The target is a DUF1499 domain-containing protein from Bacteria, and the chain shown may be one domain of it. The binder is a nanobody, and each chain is numbered sequentially from its first residue.

Target: MKRLFLASLASLLTGCAGTRPATLGAHDGRLAPCPSTPNCVCSQGASADHHIEPLRYQGNPTDARERLLAALRAMRGARIITSEPAYVHAEFTSRLLRFVDDVEFLLTDEGLIHVRSASRIGRSDFGVNRKRIEAVRSAFEGG

Starting nanobody: EVQLVESGGGLVQAGGSLRLSCVASGINIRYDFIAWYRQPPGNERDWVATIVGTKIEYADSVKGRFTVSRDNAKNTLYLQMNSLEPEDTATYYCWDGFDDIWGQGTLVTVSS

Modelled complex:
């Protein structure tokens, strides 16, 4: 009973926070498409309900990546998980520790950074994923 | 650690104006998702306005009458309320949408 209860509680907490989805990463120059649930936005190939504009930068992608990392570090609740020359993944965790959003960035040589922001669990994010990308855009492009 | 403190509420006559403030600590409002809500007496909390980055959105009921602005140096969000009507009577709250944190609210009463 105690061992089963602890396992169930841990699974519930992991279930609420979610596990890192298998979709993470860039594959053939693309981020994963959004699922049908309204808790995801992406800049590549998205339907209107999921679409969000990529970030824009001038100059070389290495400097753009460093600016992106600085912007993410300035934002509350962000943790950088993967940092590669053309790909960045950050987790954003709410103060209540109920939900984790995965935010991914794919830098192109064309002055764009494609984005995907998705909740791991749940059905609705109350617009949080879209709002998070707009906050990142403000920190990255406006700064 | 994160706190939002509203102020500037009070009694005002219909047609009048009032400016509310939301002072934030523990977050940088420049890079955050912040909103104004209001709760009329005996009613549910209603969305009023949202600011994130440079994007501001308003509820239809307040559009053209209310204006949100931000002072990044003071880490303060403002709600300028003009052409107030008795139905604007409510407790007004500031809300951080990333962490679901509310201020304590400030009461606005609009007399006819």
């Amino acid at each position: 009973m105690k061992r089963l209860f602890l396992a169930s509680l841990a699974s519930l907490l992991t279930g609420c926070a979610g596990t890192r989805p298998a979709t993470l990463g860039a594959h053939d120059g693309r981020l994963a498409p959004c699922p049908s649930t309204p808790n995801c936005v992406c800049s590549q190939g998205a339907s209107a309900d999921h679409h969000i504009e990529p970030l824009r930068y001038q100059g070389n992608p290495t400097d753009a990546r460093e600016r992106l990392l600085a912007a993410l570090r300035a934002m509350r609740g962000a943790r950088i998980i993967t940092s590669e020359p053309a790909y960045v993944h950050a987790e954003f965790t709410s103060r209540l520790l109920r939900f984790v959003d995965d935010v991914e960035f794919l830098l192109t040589d064309e002055g764009l950074i494609h984005v995907r922001s998705a909740s791991r669990i749940g059905r609705s994010d109350f617009g949080v994923n879209r709002k998070r990308i707009e906050a990142v855009r403000s920190a990255f492009e406006g700064g | 650690e994160v706190q939002l403190v509203e102020s500037g509420g009070g009694l005002v006559q219909a047609g009048g104006s009032l400016r509310l403030s939301c002072v934030a600590s523990g977050i940088n409002i420049r890079y955050d998702f912040i909103a104004w809500y209001r709760q009329p007496p005996g009613n549910e909390r209603d969305w009023v306005a949202t600011i994130v980055g440079t994007k501001i959105e308003y509820a239809d009921s307040v559009k053209g009458r209310f204006t949100v602005s931000r002072d990044n140096a003071k880490n303060t969000l403002y709600l300028q309320m003009n052409s107030l009507e008795p139905e604007d009577t409510a407790t007004y709250y500031c809300w951080d949408g990333f962490d679901d944190i509310w201020g304590q609210g400030t009461l606005v009463t609009v007399s006819s």

Both the structures and the binding outcomes below come out of computation, not the laboratory, so every effect on binding is a prediction.

Problem: Position 53 sits in CDR2 and holds a glycine, which has no side chain beyond a hydrogen. The first mutant carries G53T, adding a small, branched, polar side chain. How does it compare with the starting design, which is the first running best?

Solution: It underperforms in silico, and the start remains the running best. Gly53 only grazes the target's Ser138, yet with Thr53 the model finds no placement it trusts. Perhaps there is little room here for even a modest side chain.

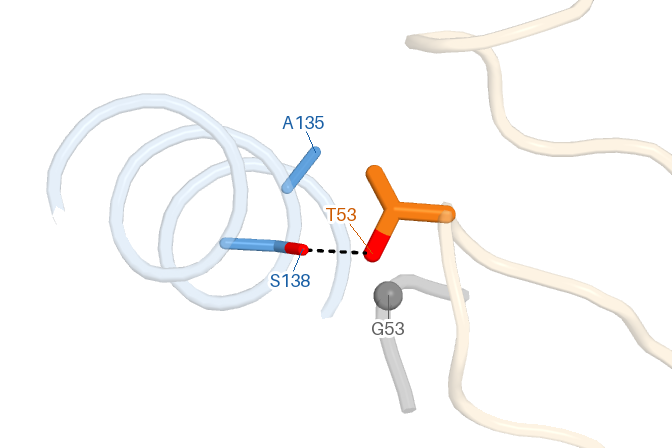
G53T in close-up, with the old side chain gray, the new one orange, and the target's Ala135 and Ser138 blue. The close-ups each come from a single predicted structure, whose polar contacts are dashed; the text counts only contacts that most of the models share.

Problem: The next mutant changes the same glycine to an acid, G53D. Does a charged side chain fare differently?

Solution: G53D also underperforms in silico, so the running best stays put. The light touch of Gly53 on the target's Ser138 gives way to an uncertain pose. The target's Glu134 is nearby and would repel an acid, but uncharged threonine fails here too, so added size is the likelier common cause.

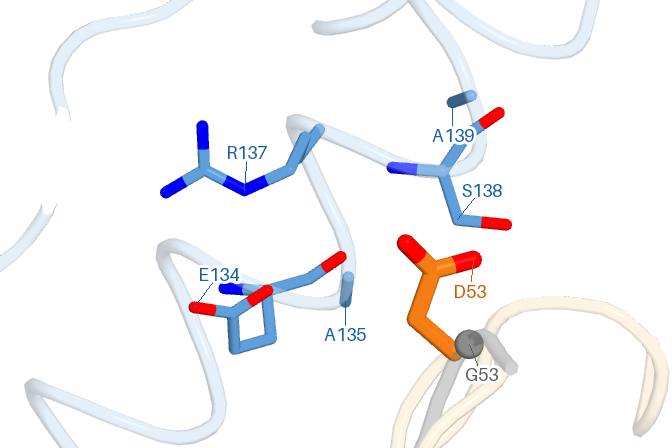
G53D laid onto the earlier design's pose, near the target's Glu134, Ala135, Arg137, Ser138 and Ala139.

Problem: Three mutations arrive together: G26N in CDR1, and V52I and K55L in CDR2. One adds a polar side chain, one lengthens a hydrophobic one, and one swaps a positive charge for a greasy leucine. What is the net effect?

Solution: The mutant underperforms in silico and is not carried forward. In the running best, Gly26 brushes the target's Arg76, Val52 packs against Lys131, Glu134 and Ala135, and Lys55 lies against Glu134. None of this is confidently kept. K55L does remove a positive charge beside an acid, which may hurt, but the trio cannot be untangled.

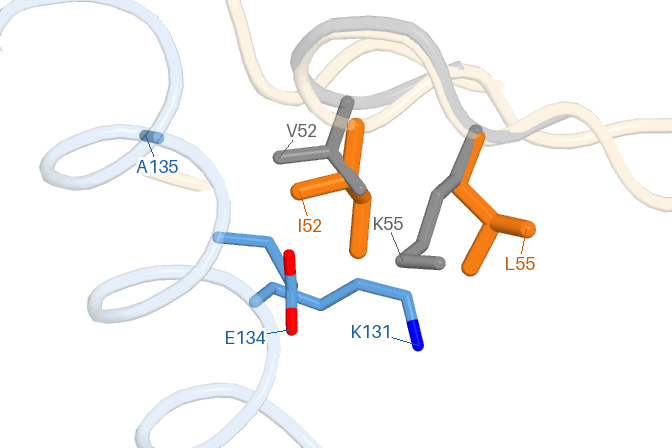
V52I and K55L laid onto the earlier design's pose, near the target's Lys131, Glu134 and Ala135.

Problem: Tyr31, in CDR1, is an aromatic residue with a hydroxyl group. Y31W replaces it with the larger aromatic tryptophan. Does the extra surface pay?

Solution: The mutant roughly matches the running best in silico, which therefore stays as it is. Tyr31 packs against the target's Ala139; Trp31 keeps that contact and adds Ser138. The wider contact brings no clear predicted gain, and the contacts do not say why.

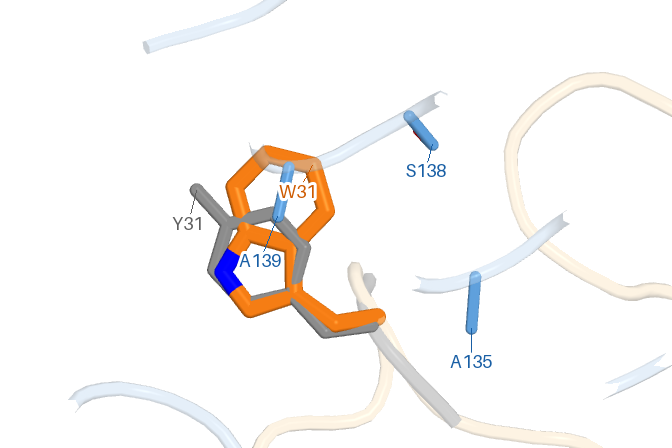
Y31W in close-up, with the target's Ala135, Ser138 and Ala139.

Problem: Phe98, in CDR3, is large, aromatic and uncharged. F98E puts a negatively charged side chain in its place, on a target surface that includes lysine and arginine. Which matters more, the charge or the ring?

Solution: F98E underperforms in silico, and the running best is unchanged. Phe98 packs across the target's Val128, Lys131, Arg132 and Ala135, and no reliable contact replaces that. The likely reading is that opposite charge does not make up for losing a broad hydrophobic surface.

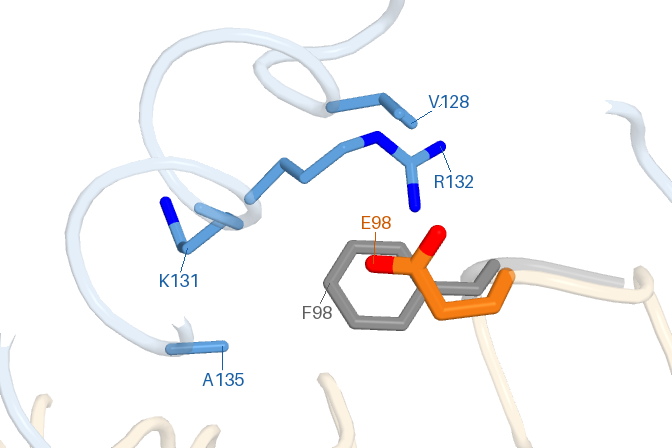
F98E laid onto the earlier design's pose, near the target's Val128, Lys131, Arg132 and Ala135.

Problem: Another triple mutant combines G26L in CDR1 with D96E and D99L in CDR3. D96E keeps its negative charge, while D99L gives one up. Where does this leave the design?

Solution: It underperforms in silico and is set aside. In the running best, Asp99 forms a salt bridge with the target's Arg76, and its side chain hydrogen-bonds to the backbone of Arg95. Gly26 and Asp96 make only slight contact with Arg76. Leucine cannot form a salt bridge, so D99L is a plausible culprit, though no single mutation is isolated.

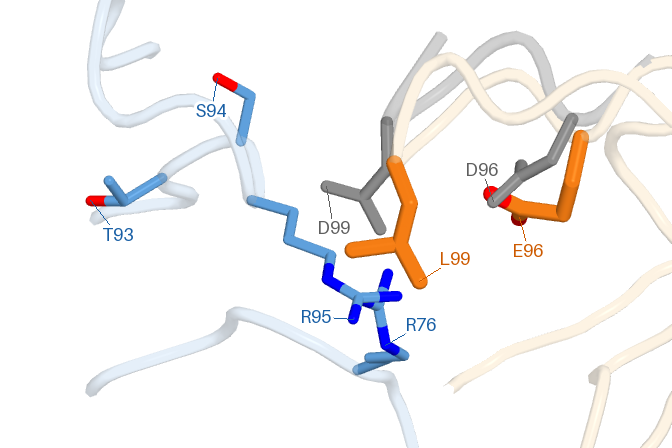
D99L and D96E laid onto the earlier design's pose, near the target's Arg76, Thr93, Ser94 and Arg95.

Problem: Ile27, in CDR1, is a bulky hydrophobic residue. I27S makes it small and polar. Is that bulk needed?

Solution: I27S underperforms in silico, leaving the running best in place. Ile27 packs against the target's Arg76, and the serine version has no dependable pose. Serine offers less hydrophobic surface to lay against the arginine side chain, which may explain the drop.

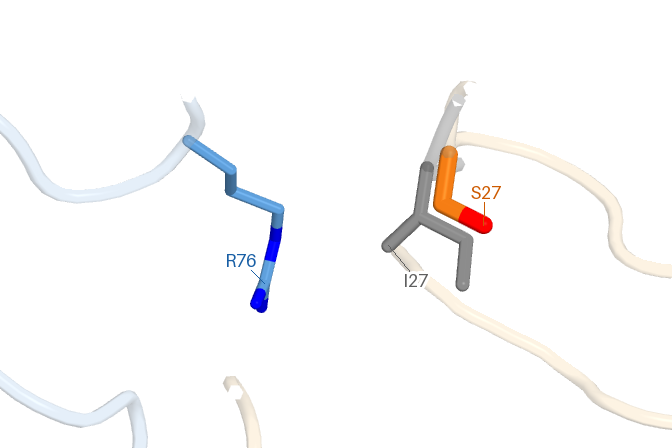
I27S laid onto the earlier design's pose, near the target's Arg76.

Problem: Thr54, next to Gly53 in CDR2, makes no steady contact with the target. T54Y gives it a large aromatic side chain. Does this position, unlike its neighbor, accept bulk?

Solution: T54Y outperforms in silico and becomes the running best. Tyr54 now packs against the target's Ser138, where threonine reaches nothing reliably. The probable benefit is simply size: a longer side chain with a ring turns an idle position into a contact.

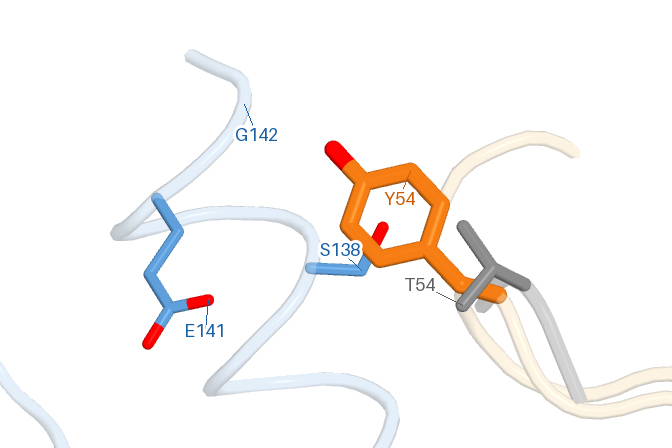
T54Y in close-up, with the target's Ser138, Glu141 and Gly142.

Problem: On the Tyr54 design, a mutant combines D32Y and F33E in CDR1 with G53L in CDR2. An acid becomes aromatic, an aromatic becomes an acid, and a glycine gains a hydrophobic side chain. What follows?

Solution: The mutant underperforms in silico by a wide margin, and the Tyr54 design remains the running best. There, Asp32 forms a salt bridge with the target's Arg76, Phe33 packs on Lys131, and Gly53 skims Glu134 and Ser138. The prediction offers no trustworthy replacement for any of them. D32Y discards a useful charge, but the blame may be shared.

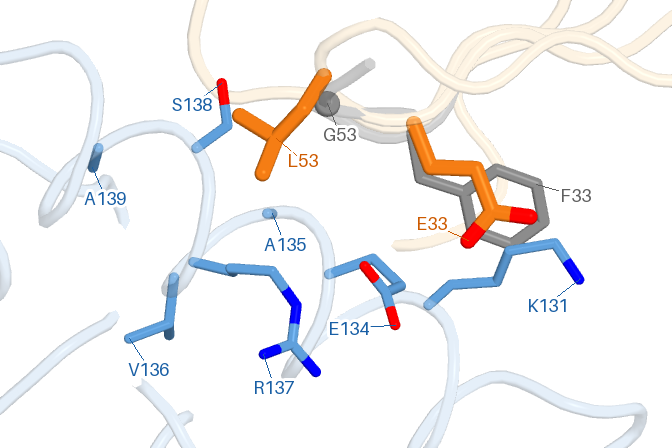
F33E and G53L laid onto the earlier design's pose, near the target's Lys131, Glu134, Ala135, Val136, Arg137, Ser138 and Ala139.

Problem: The next trio is gentler: F33W in CDR1, with D99E and I101L in CDR3. Each swap keeps the character of the side chain, whether aromatic, acidic or hydrophobic. Does such a conservative mutant move the prediction?

Solution: It outperforms in silico and becomes the running best. Trp33 packs on the target's Val128 as well as Lys131, and Glu99 keeps the salt bridge with Arg76 but drops the contacts with Arg95. Leu101 loses a faint touch on Arg95. Elsewhere, Arg30 gains a hydrogen bond to the backbone of Gly142, while Ile27, Asp32 and Asp96 lose their contacts with Arg76. The larger aromatic surface of Trp33 may help, but the three mutations share the credit.

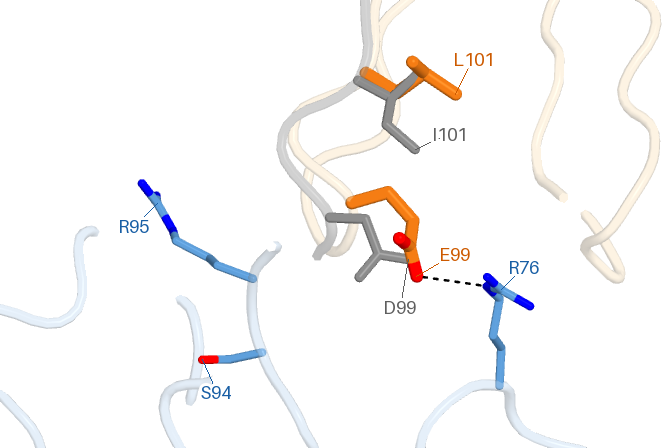
D99E and I101L in close-up, with the target's Arg76, Ser94 and Arg95.

Problem: Gly26 in CDR1 changes again, this time alone, as G26D. It lies near the target's Arg76. Does an acid there earn anything?

Solution: G26D about matches the running best in silico, so it is not carried forward. Glycine and aspartate alike just graze Arg76, and no salt bridge appears. An opposite charge nearby seems to be worth little unless it actually engages.

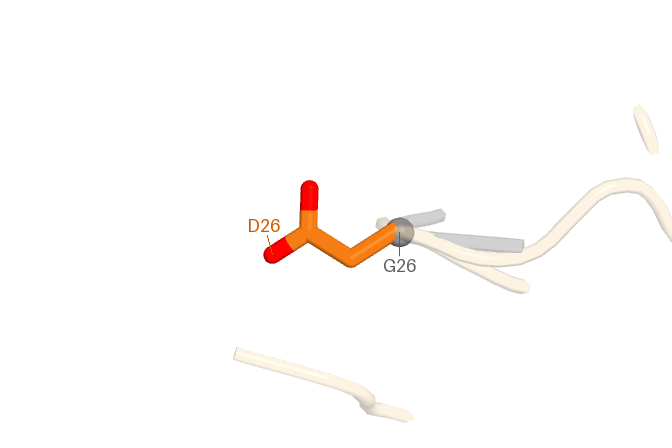
G26D in close-up, with no target residue close enough to be drawn.

Problem: Ile34, at the end of CDR1, has no steady contact with the target. I34M trades its branched side chain for a flexible, unbranched one that is still hydrophobic. Can a residue away from the contacts matter?

Solution: It can: I34M outperforms in silico by a wide margin and becomes the running best. Met34 does not touch the target steadily either, but the whole pose shifts. Val2 now packs on the target's Leu96, the backbone of Gly26 hydrogen-bonds to Arg95, and Ile27 packs on Arg76 again. In exchange, Arg30 loses its bond to Gly142 and Lys55 its contact with Glu134. The effect is presumably indirect, and the contacts do not show how methionine causes it.

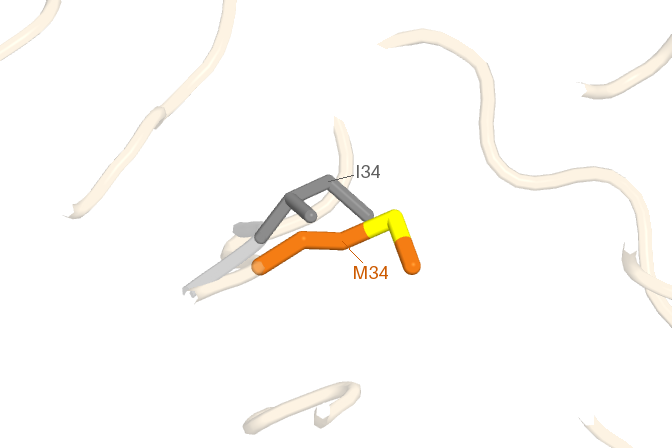
I34M in close-up, with no target residue close enough to be drawn.

Problem: With Met34 in place, a mutant brings D32H in CDR1 together with G53L and Y54G in CDR2. What happens when Tyr54 is stripped to glycine while its neighbor grows?

Solution: The mutant underperforms in silico by a wide margin and is dropped. In the running best, Asp32 pairs with the target's Arg76, and Tyr54 packs on Ser138, Gly142 and Gly143 while its backbone hydrogen-bonds to Ser138. Y54G removes all of that side-chain packing and D32H removes a negative charge; either could be costly, as could G53L.

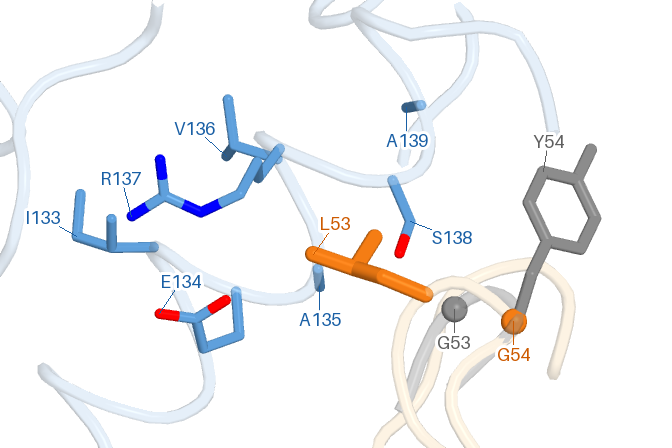
G53L and Y54G laid onto the earlier design's pose, near the target's Ile133, Glu134, Ala135, Val136, Arg137, Ser138 and Ala139.

Problem: I27F revisits Ile27 in CDR1, replacing one hydrophobic side chain with a larger, aromatic one. Is bigger better here?

Solution: The two are about level in silico, and the running best keeps its isoleucine. Ile27 packs on the target's Arg76 and Arg95, whereas Phe27 holds only Arg76. Since serine loses ground here and phenylalanine does not, hydrophobic character seems to count for more than exact shape.

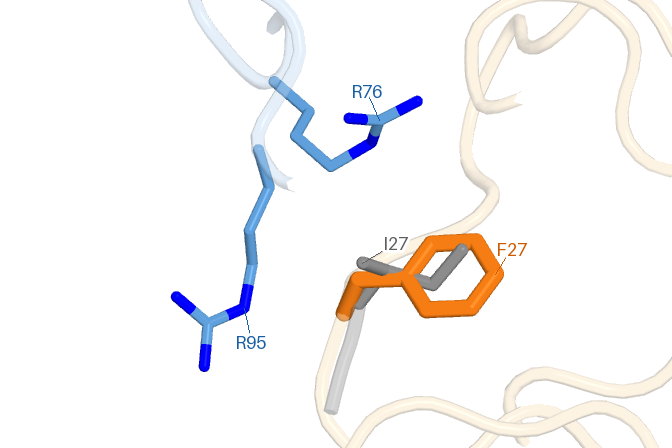
I27F in close-up, with the target's Arg76 and Arg95.

Problem: Gly97 lies in CDR3, just before Phe98. G97N gives it a polar side chain. Is there space for it?

Solution: Apparently not: G97N underperforms in silico by a wide margin, and the running best stands. Gly97 merely skims the target's Val128, but with Asn97 the predicted complex loses its definition. A polar side chain beside a hydrophobic valine, at a spot that held only hydrogen, is a likely misfit.

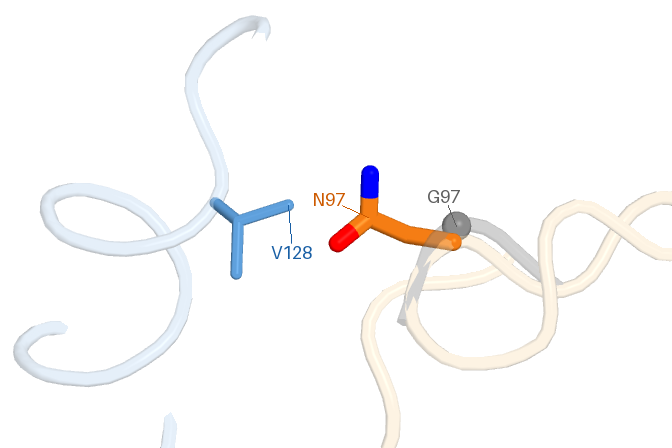
G97N laid onto the earlier design's pose, near the target's Val128.

Problem: Gly53 in CDR2 is tested once more, with Tyr54 now beside it. G53N adds a polar, uncharged side chain. Has the improved surrounding made the position more forgiving?

Solution: No. G53N underperforms in silico by a wide margin, and the running best is kept. Glycine's slight contact with the target's Ser138 is replaced by no readable interface. As with threonine and aspartate, the added bulk is the simplest suspect.

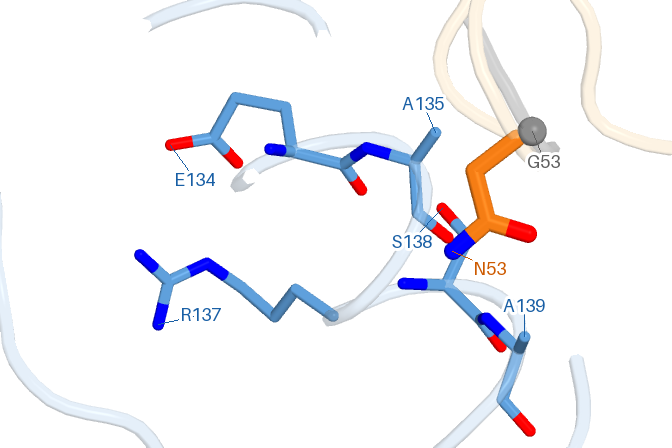
G53N laid onto the earlier design's pose, near the target's Glu134, Ala135, Arg137, Ser138 and Ala139.

Problem: A triple mutant joins G26S and N28I in CDR1 with Y54P in CDR2. Proline is smaller than tyrosine, rigid and not aromatic. How does the set perform?

Solution: It underperforms in silico by a wide margin, so the running best carries on. There, the backbones of Gly26 and Asn28 hydrogen-bond to the target's Arg95 and Arg76, and Tyr54 covers Ser138, Gly142 and Gly143. Y54P gives up the aromatic surface, a probable loss, but the shares of the other two remain unknown.

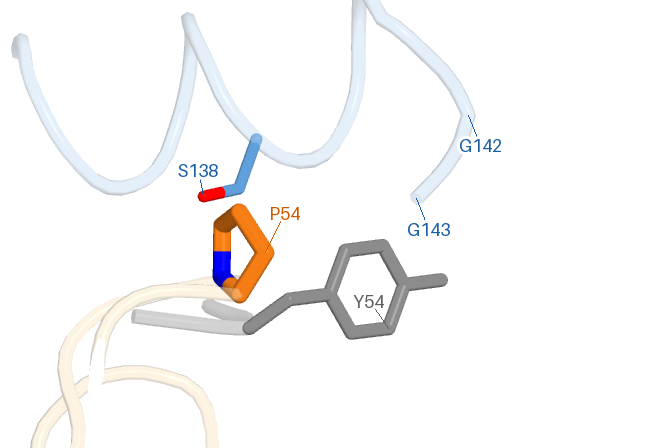
Y54P laid onto the earlier design's pose, near the target's Ser138, Gly142 and Gly143.

Problem: G53L has so far appeared only in company. Made alone, it puts a purely hydrophobic side chain at position 53. Does it hold up by itself?

Solution: G53L underperforms in silico by a wide margin, and the running best does not change. The faint contact with the target's Ser138 is again lost to an unsettled pose. Polar, acidic and hydrophobic side chains all fail here, which points to size, not chemistry.

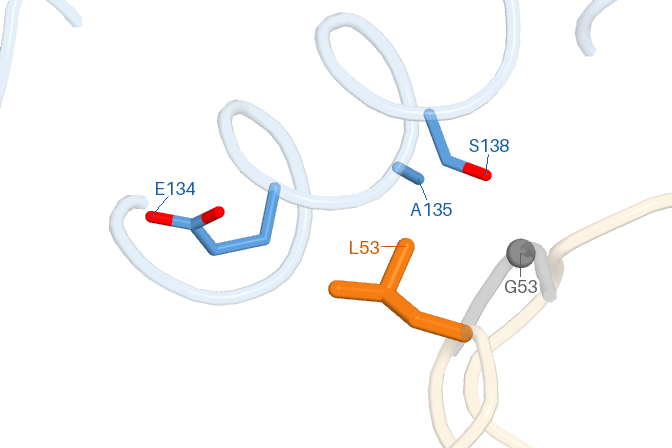
G53L in close-up, with the target's Glu134, Ala135 and Ser138.

The overall best is therefore the I34M mutant, which carries T54Y, F33W, D99E, I101L and I34M, and it outperforms the start in silico by a wide margin.

Final design: EVQLVESGGGLVQAGGSLRLSCVASGINIRYDWMAWYRQPPGNERDWVATIVGYKIEYADSVKGRFTVSRDNAKNTLYLQMNSLEPEDTATYYCWDGFEDLWGQGTLVTVSS

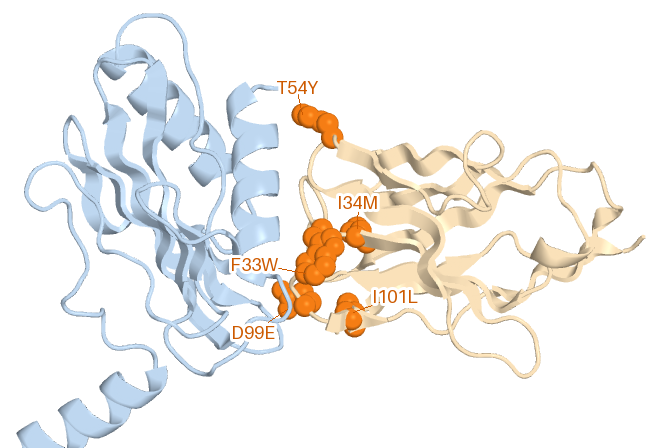
The whole final complex, with the target pale blue, the binder pale orange, and the side chains that differ from the start shown as orange spheres.

What does this target want from a binder? The predictions favor acids facing its Arg76: Asp32, Asp96 and Glu99 all pair with it in the final model, though mutants that remove an acid always change something else too. They favor broad hydrophobic surface over Val128 and the neighboring helix, supplied by Phe98 and Trp33; a lone acid at 98 does poorly, while the gain with Trp33 comes in a group. Position 27 should stay hydrophobic, and position 31 accepts either aromatic tried. Position 54 rewards a tyrosine that reaches Ser138 and the glycines beyond it. Glycine is best kept at 53, where four different side chains fail alone, and probably at 97, where only asparagine is tested. Position 26 tolerates aspartate, but its other mutations are never isolated. Finally, Met34 is a reminder to look behind the interface: a residue that touches nothing on the target can still reshape how the binder is predicted to sit.